# Designing a minibinder against a Pseudonocardia methyltransferase

The target was methylated-DNA--[protein]-cysteine S-methyltransferase from Pseudonocardia, or possibly one domain of it.

Target sequence: MGSATSTTIASAVSSVEVTVHHQTPLGQLVVSTSDAGVTCVRFADDSRTIDDTSRDTGSARAWALADQVCREFDEYFAGHRARFEVPVDLSRLGVVRRLVLEALVETVAHGQTTTYGELAKAVGMRSGARPIGGVMAGNPVLIIVPCHRVLGANGKLTGYAGGLEAKQALLDLERSDAAFAQQTLEFQLA

Starting binder sequence: MKSRLEEIREFFRGLRNFLIRRWKRVKKNGSSGFPSSRRRFLRDELKELDRELKKAIKKIKKRSR

Structure prediction before any mutation:
Amino acid sequence: MGSATSTTIASAVSSVEVTVHHQTPLGQLVVSTSDAGVTCVRFADDSRTIDDTSRDTGSARAWALADQVCREFDEYFAGHRARFEVPVDLSRLGVVRRLVLEALVETVAHGQTTTYGELAKAVGMRSGARPIGGVMAGNPVLIIVPCHRVLGANGKLTGYAGGLEAKQALLDLERSDAAFAQQTLEFQLA
Amino acid sequence: MKSRLEEIREFFRGLRNFLIRRWKRVKKNGSSGFPSSRRRFLRDELKELDRELKKAIKKIKKRSR
């Protein structure tokens, strides 16, 4: 019998989020899902503990999405997944942050990086990058919404919610996967 | 340039244009792999952007002496 307890108010199937912890090579992730998609991915933090949702609660759809994203993380960290297919639910964000984060997902693929200035241009600014920085700090869905791919103008790792070591590790993983995928394609075409 | 006000107006104009372009792509291609599992109405999103712009302008003017 597990001893960890979360106080659960009676849940409606369609509205109850699921939260799980998922082990990765970079540490434990806290992952939350709604019926619409992934709402949270963060690195576990000893100062902010939270219990996993009991399988007796949470909607069937939120559980299916939690299981899907955890499988996709296993594939991603194994170097076998470049694109997440699980939906992301950013509906709780204000329109500004949501649109910038959506632009990030749409324009910066696995194995690529961008700068704050380049991302600003992708959302239609002619110059300046100042509004972009605050948006990145508020990204609720790490890795899948790839704020780790956003660098300073000179290529510096200028900040990351999971820490700069994690940011570098994610970038290194994604560079290795890109090199592997190219090598495999060349063998297949020969 | 420079002025905070001009920068904020440019940012929101850019976001409005980006939203319209993406809405057109989603409309042509159906749902994307990136959520909302439902389509947001363009009208409601534009209203929300306008509200956010007005809030940002008020903050800038309130802080200037």

All structures and outcomes described here were predicted by a model, and none was measured in the lab.

## 1. E45->L

Binder E45, in the second helix, formed a salt bridge with target R98. Changing it to leucine sharply decreased predicted affinity relative to the starting design. The variant could not be placed reliably on the target. Leucine cannot pair with arginine's positive charge, so the salt bridge was probably an important anchor.

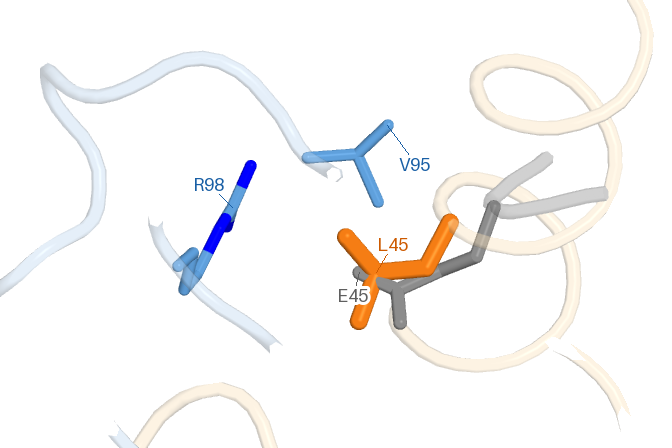
E45->L beside target V95 and R98, with the old side chain in gray, the new one in orange and target residues in blue. Here and below, any dashes link polar atoms that lie close in one sampled model; some don't hold up in repeat predictions, and the text doesn't count them.

## 2. K2->M

At the beginning of the binder's first helix, K2 had no lasting contact with the target. Methionine there was predicted to be harmless, and the starting design stayed in place. The new side chain found no regular partner either, which likely explains why losing the charge mattered so little.

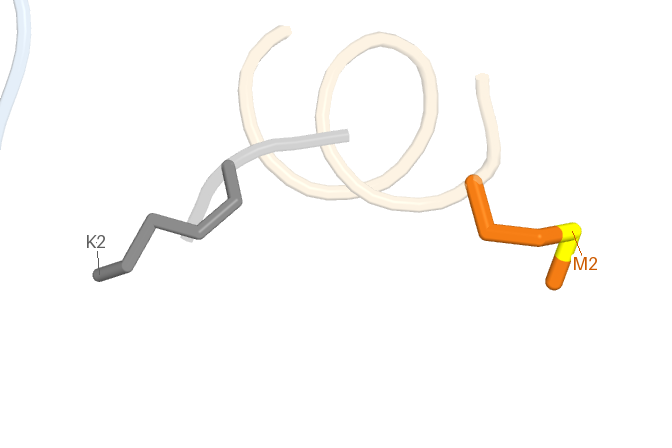
K2->M, with the old binder overlaid on the new pose and no target residue near enough to draw.

## 3. G14->V

Binder G14, in the first helix, only grazed target V123 and G124. With valine in its place, predicted binding was essentially unchanged, and the change was not kept. V14 rested against target V123, G124 and M125, but binder E10 lost its salt bridge to target R126 and binder L15 lost contact with target V123. The gains and losses may have cancelled.

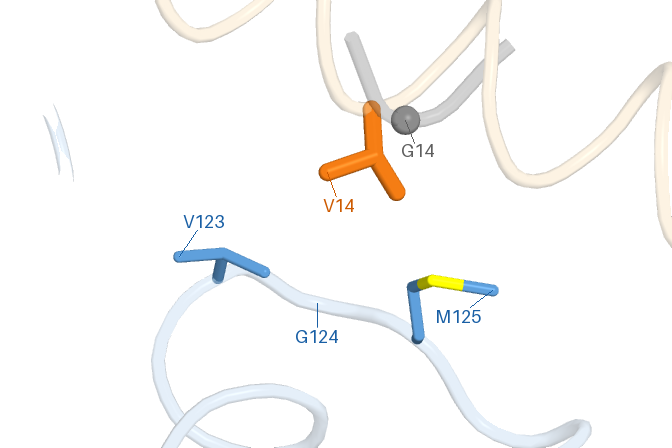
G14->V next to target V123, G124 and M125.

## 4. P35->A

P35, in the loop between the binder's helices, lay against target P87. The alanine variant came out about level in the prediction and was set aside. A35 made no persistent contact, and binder F34 came away from target V88, suggesting that these particular loop contacts contributed little in the starting design.

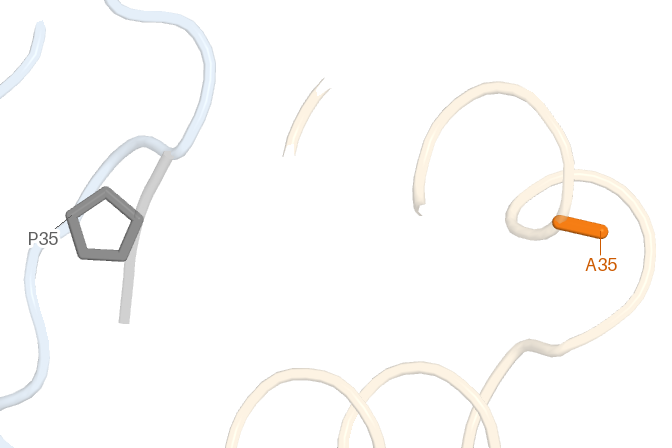
P35->A, with the old binder superimposed on the new pose and no target residue within drawing range.

## 5. F18->L

Binder F18, in the first helix, packed against target A103. Replacing it with leucine increased predicted affinity, making this the best design so far.

L18 only brushed target L99, A103 and V123. Further along the helix, binder E7 gained a hydrogen bond to the backbone of target A129 and contact with target P131, while binder K2 hydrogen-bonded to target S127. A smaller side chain that was still hydrophobic may have let the whole helix settle more favorably.

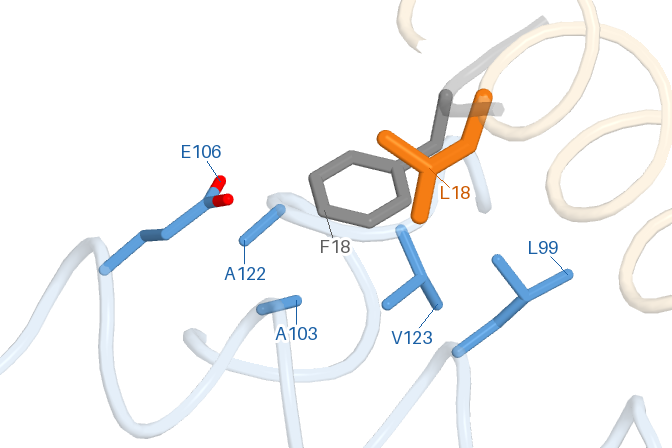
F18->L among target L99, A103, E106, A122 and V123.

## 6. F12->L

The ring of binder F12, also in the first helix, sat against target V96. Leucine here, tried with L18 carried forward, was predicted to be very harmful. No dependable bound arrangement emerged. Since leucine is also hydrophobic, the position seemed to need the reach or broad face of the aromatic ring.

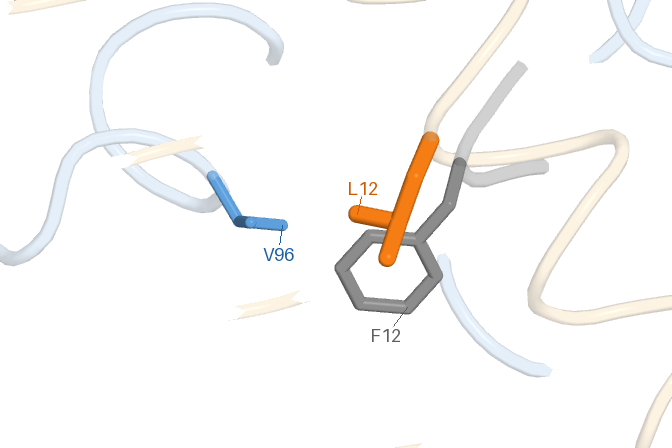
F12->L beside target V96.

## 7. F11->K

From the first helix, binder F11 reached into a hydrophobic patch formed by target V96, V100, V123, M125 and P131. Predicted binding was greatly reduced with lysine there, and the model found no convincing way to dock the variant. The likely cause was the loss of the ring's packing, combined with the cost of burying a charge among nonpolar side chains.

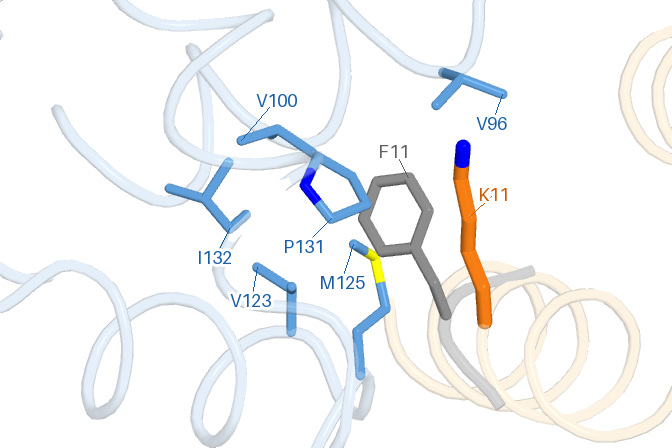
F11->K with target V96, V100, V123, M125, P131 and I132.

## 8. E7->Y

Binder E7, early in the first helix, lay against target M125, R130 and P131, formed a salt bridge with that arginine and hydrogen-bonded to the backbone of target A129. The tyrosine variant came out far behind in the prediction. Y7 packed only against target S127. A bulky, neutral ring apparently could not reproduce the fit and charge pairing of glutamate at this target loop.

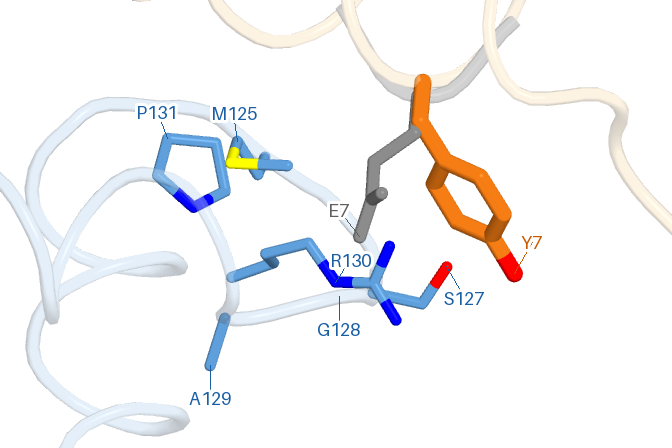
E7->Y near target M125 and the stretch from S127 to P131.

## 9. E7->W

The same binder glutamate, with its links to target M125, A129, R130 and P131, was changed to tryptophan. Predicted affinity decreased steeply. W7 lay against target M125, R126 and S127, and the binder's loop picked up hydrogen bonds to target A36 and V88. These additions seemingly could not make up for losing the glutamate's interactions around target R130 and P131.

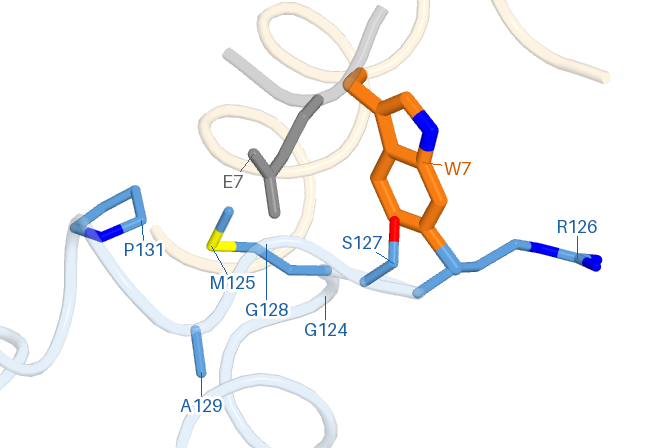
E7->W alongside target G124 through A129 and P131.

## 10. R25->M

Late in the first helix, binder R25 formed a salt bridge with target E106. Methionine left predicted binding about the same and was not adopted. M25 had no consistent target contact, so this bridge appeared dispensable. Binder E7 also lost its bonds to target A129 and R130 in this variant, a hint that those bonds alone did not explain the sensitivity of position 7.

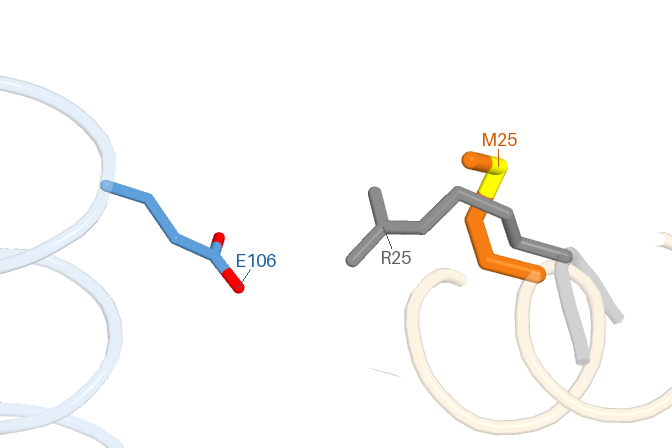
R25->M beside target E106.

## 11. K54->A

Binder K54, in the second helix, made no sustained contact with the target. The change to alanine was predicted to be helpful, and the variant carrying both L18 and A54 became the best design so far.

A54 did not engage the target either, so its own contacts did not explain the gain. In the binder's loop, F34 gained contact with target E106, P35 with target A36, and S37 formed a hydrogen bond to target D89. Alanine favors helices, and an indirect effect on the binder's shape was one possibility.

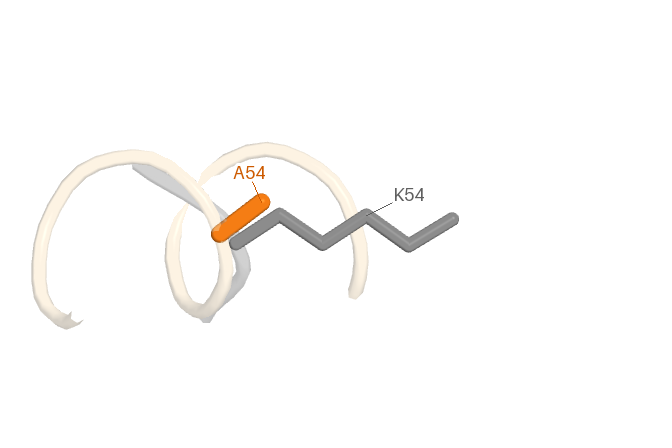
K54->A, with no target residue close enough to show.

## 12. L15->G

In the middle of the first helix, binder L15 nestled against target V96 and L99. Glycine put the variant far behind the best design so far in the prediction. G15 made only glancing contact with target V96, L99 and M125, and binder E7 and I8 both lost contact with target P131. Removing the side chain probably left a gap in the hydrophobic interface, and glycine may also have loosened the helix.

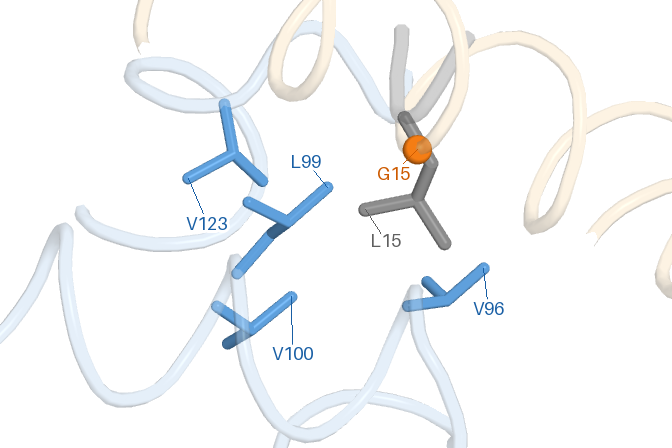
L15->G facing target V96, L99, V100 and V123.

## 13. E48->Y

Binder E48, in the second helix, leaned on target V95 and hydrogen-bonded to its backbone. Tyrosine caused a large decrease in predicted affinity. Y48 packed against target G94 and V95 without that hydrogen bond, while binder F34 lost its contacts with target E102, V105 and E106. The ring may have both removed a polar anchor and shifted how the binder sat.

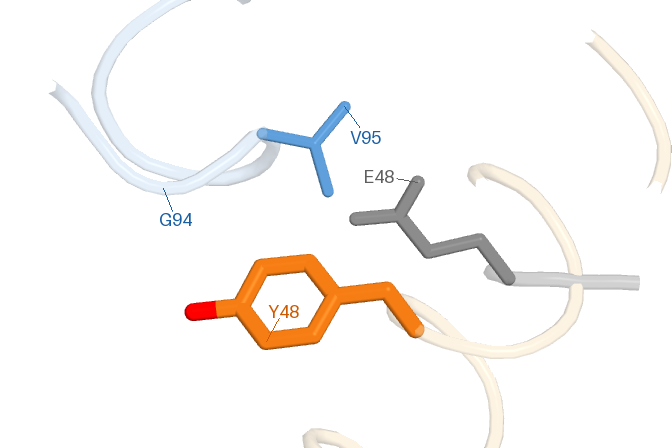
E48->Y next to target G94 and V95.

## 14. E7->I

In the best design so far, binder E7 contacted target M125 and P131 and paired with target R130. Isoleucine was predicted to be strongly harmful. I7 merely skimmed target M125 and S127, and binder I8 separated from target P131. Like tyrosine and tryptophan, isoleucine kept neither the salt bridge nor the packing on that proline, suggesting that glutamate's charge and flexible shape mattered together.

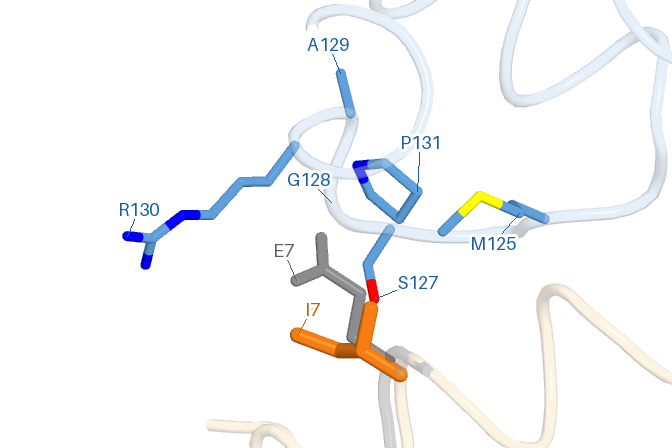
E7->I near target M125 and S127 through P131.

## 15. L49->I

Binder L49, in the second helix, touched target V95. Swapping it for its isomer isoleucine reduced predicted binding. I49 still touched the same valine, so the local contact offered no clear explanation. Binder S37, however, lost its hydrogen bonds to target D89 and S91. Branching closer to the backbone may have altered the helix's packing enough to disturb the loop.

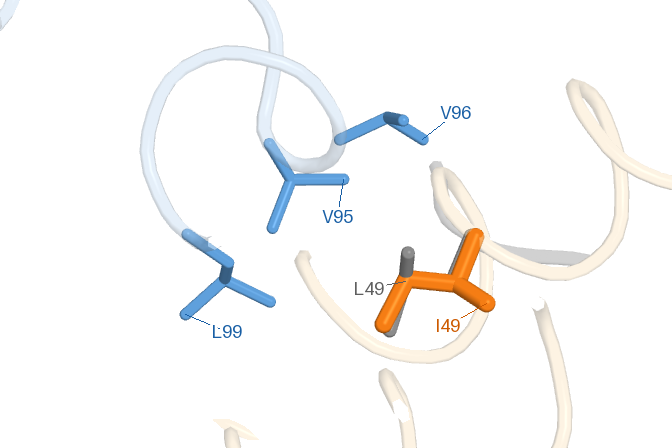
L49->I with target V95, V96 and L99.

## 16. P35->D

By this point, P35 in the binder's loop rested against target A36, P87 and V88. The aspartate variant came out behind in the prediction. D35 held no stable contact, binder F34 lost target E102 and V105, and binder R25 lost its bridge to target E106.

Alanine had also given up contact here, without a penalty. The difference could reflect aspartate's charge beside a nonpolar patch, or the proline's more extensive packing in this later design.

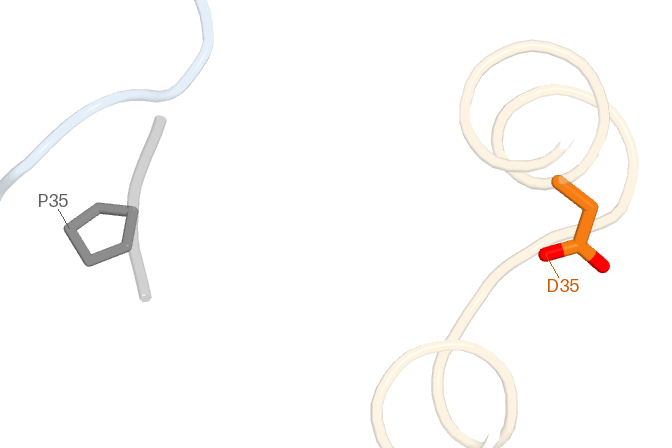
P35->D, with the old binder overlaid on the new pose and no target residue near enough to appear.

## The final design and what this target wants

The best design overall combined F18->L and K54->A. It came out far ahead of the starting design in the prediction, and its interface was modelled with confidence.

Final binder sequence: MKSRLEEIREFFRGLRNLLIRRWKRVKKNGSSGFPSSRRRFLRDELKELDRELAKAIKKIKKRSR

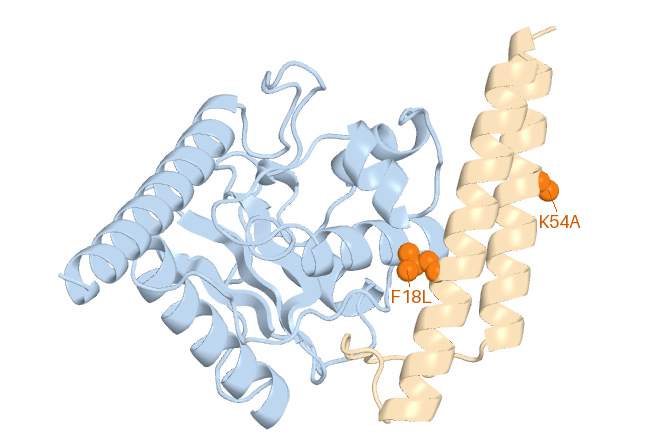
The whole final complex, with the target in pale blue, the binder in pale orange and the changed side chains, L18 and A54, as orange spheres.

The predictions favored a hydrophobic face on the binder's first helix, covering target V96, L99, V100, V123, M125 and P131. That meant phenylalanine at binder positions 11 and 12 and leucine at 15, while leucine was preferred to phenylalanine at 18. Around this core, they favored glutamates at binder positions 7, 45 and 48, meeting target R130, R98 and the backbone of V95, respectively. Binder L49 against target V95 and an uncharged residue at loop position 35 completed the pattern, helped by alanine at 54, away from the interface.

Binder positions 2, 14 and 25 tolerated the one substitution tried at each. On the predicted evidence, the things to avoid were a charge in the hydrophobic patch, smaller side chains at 12 or 15, aromatic or aliphatic replacements for the anchoring glutamates, isoleucine at 49 and aspartate at 35.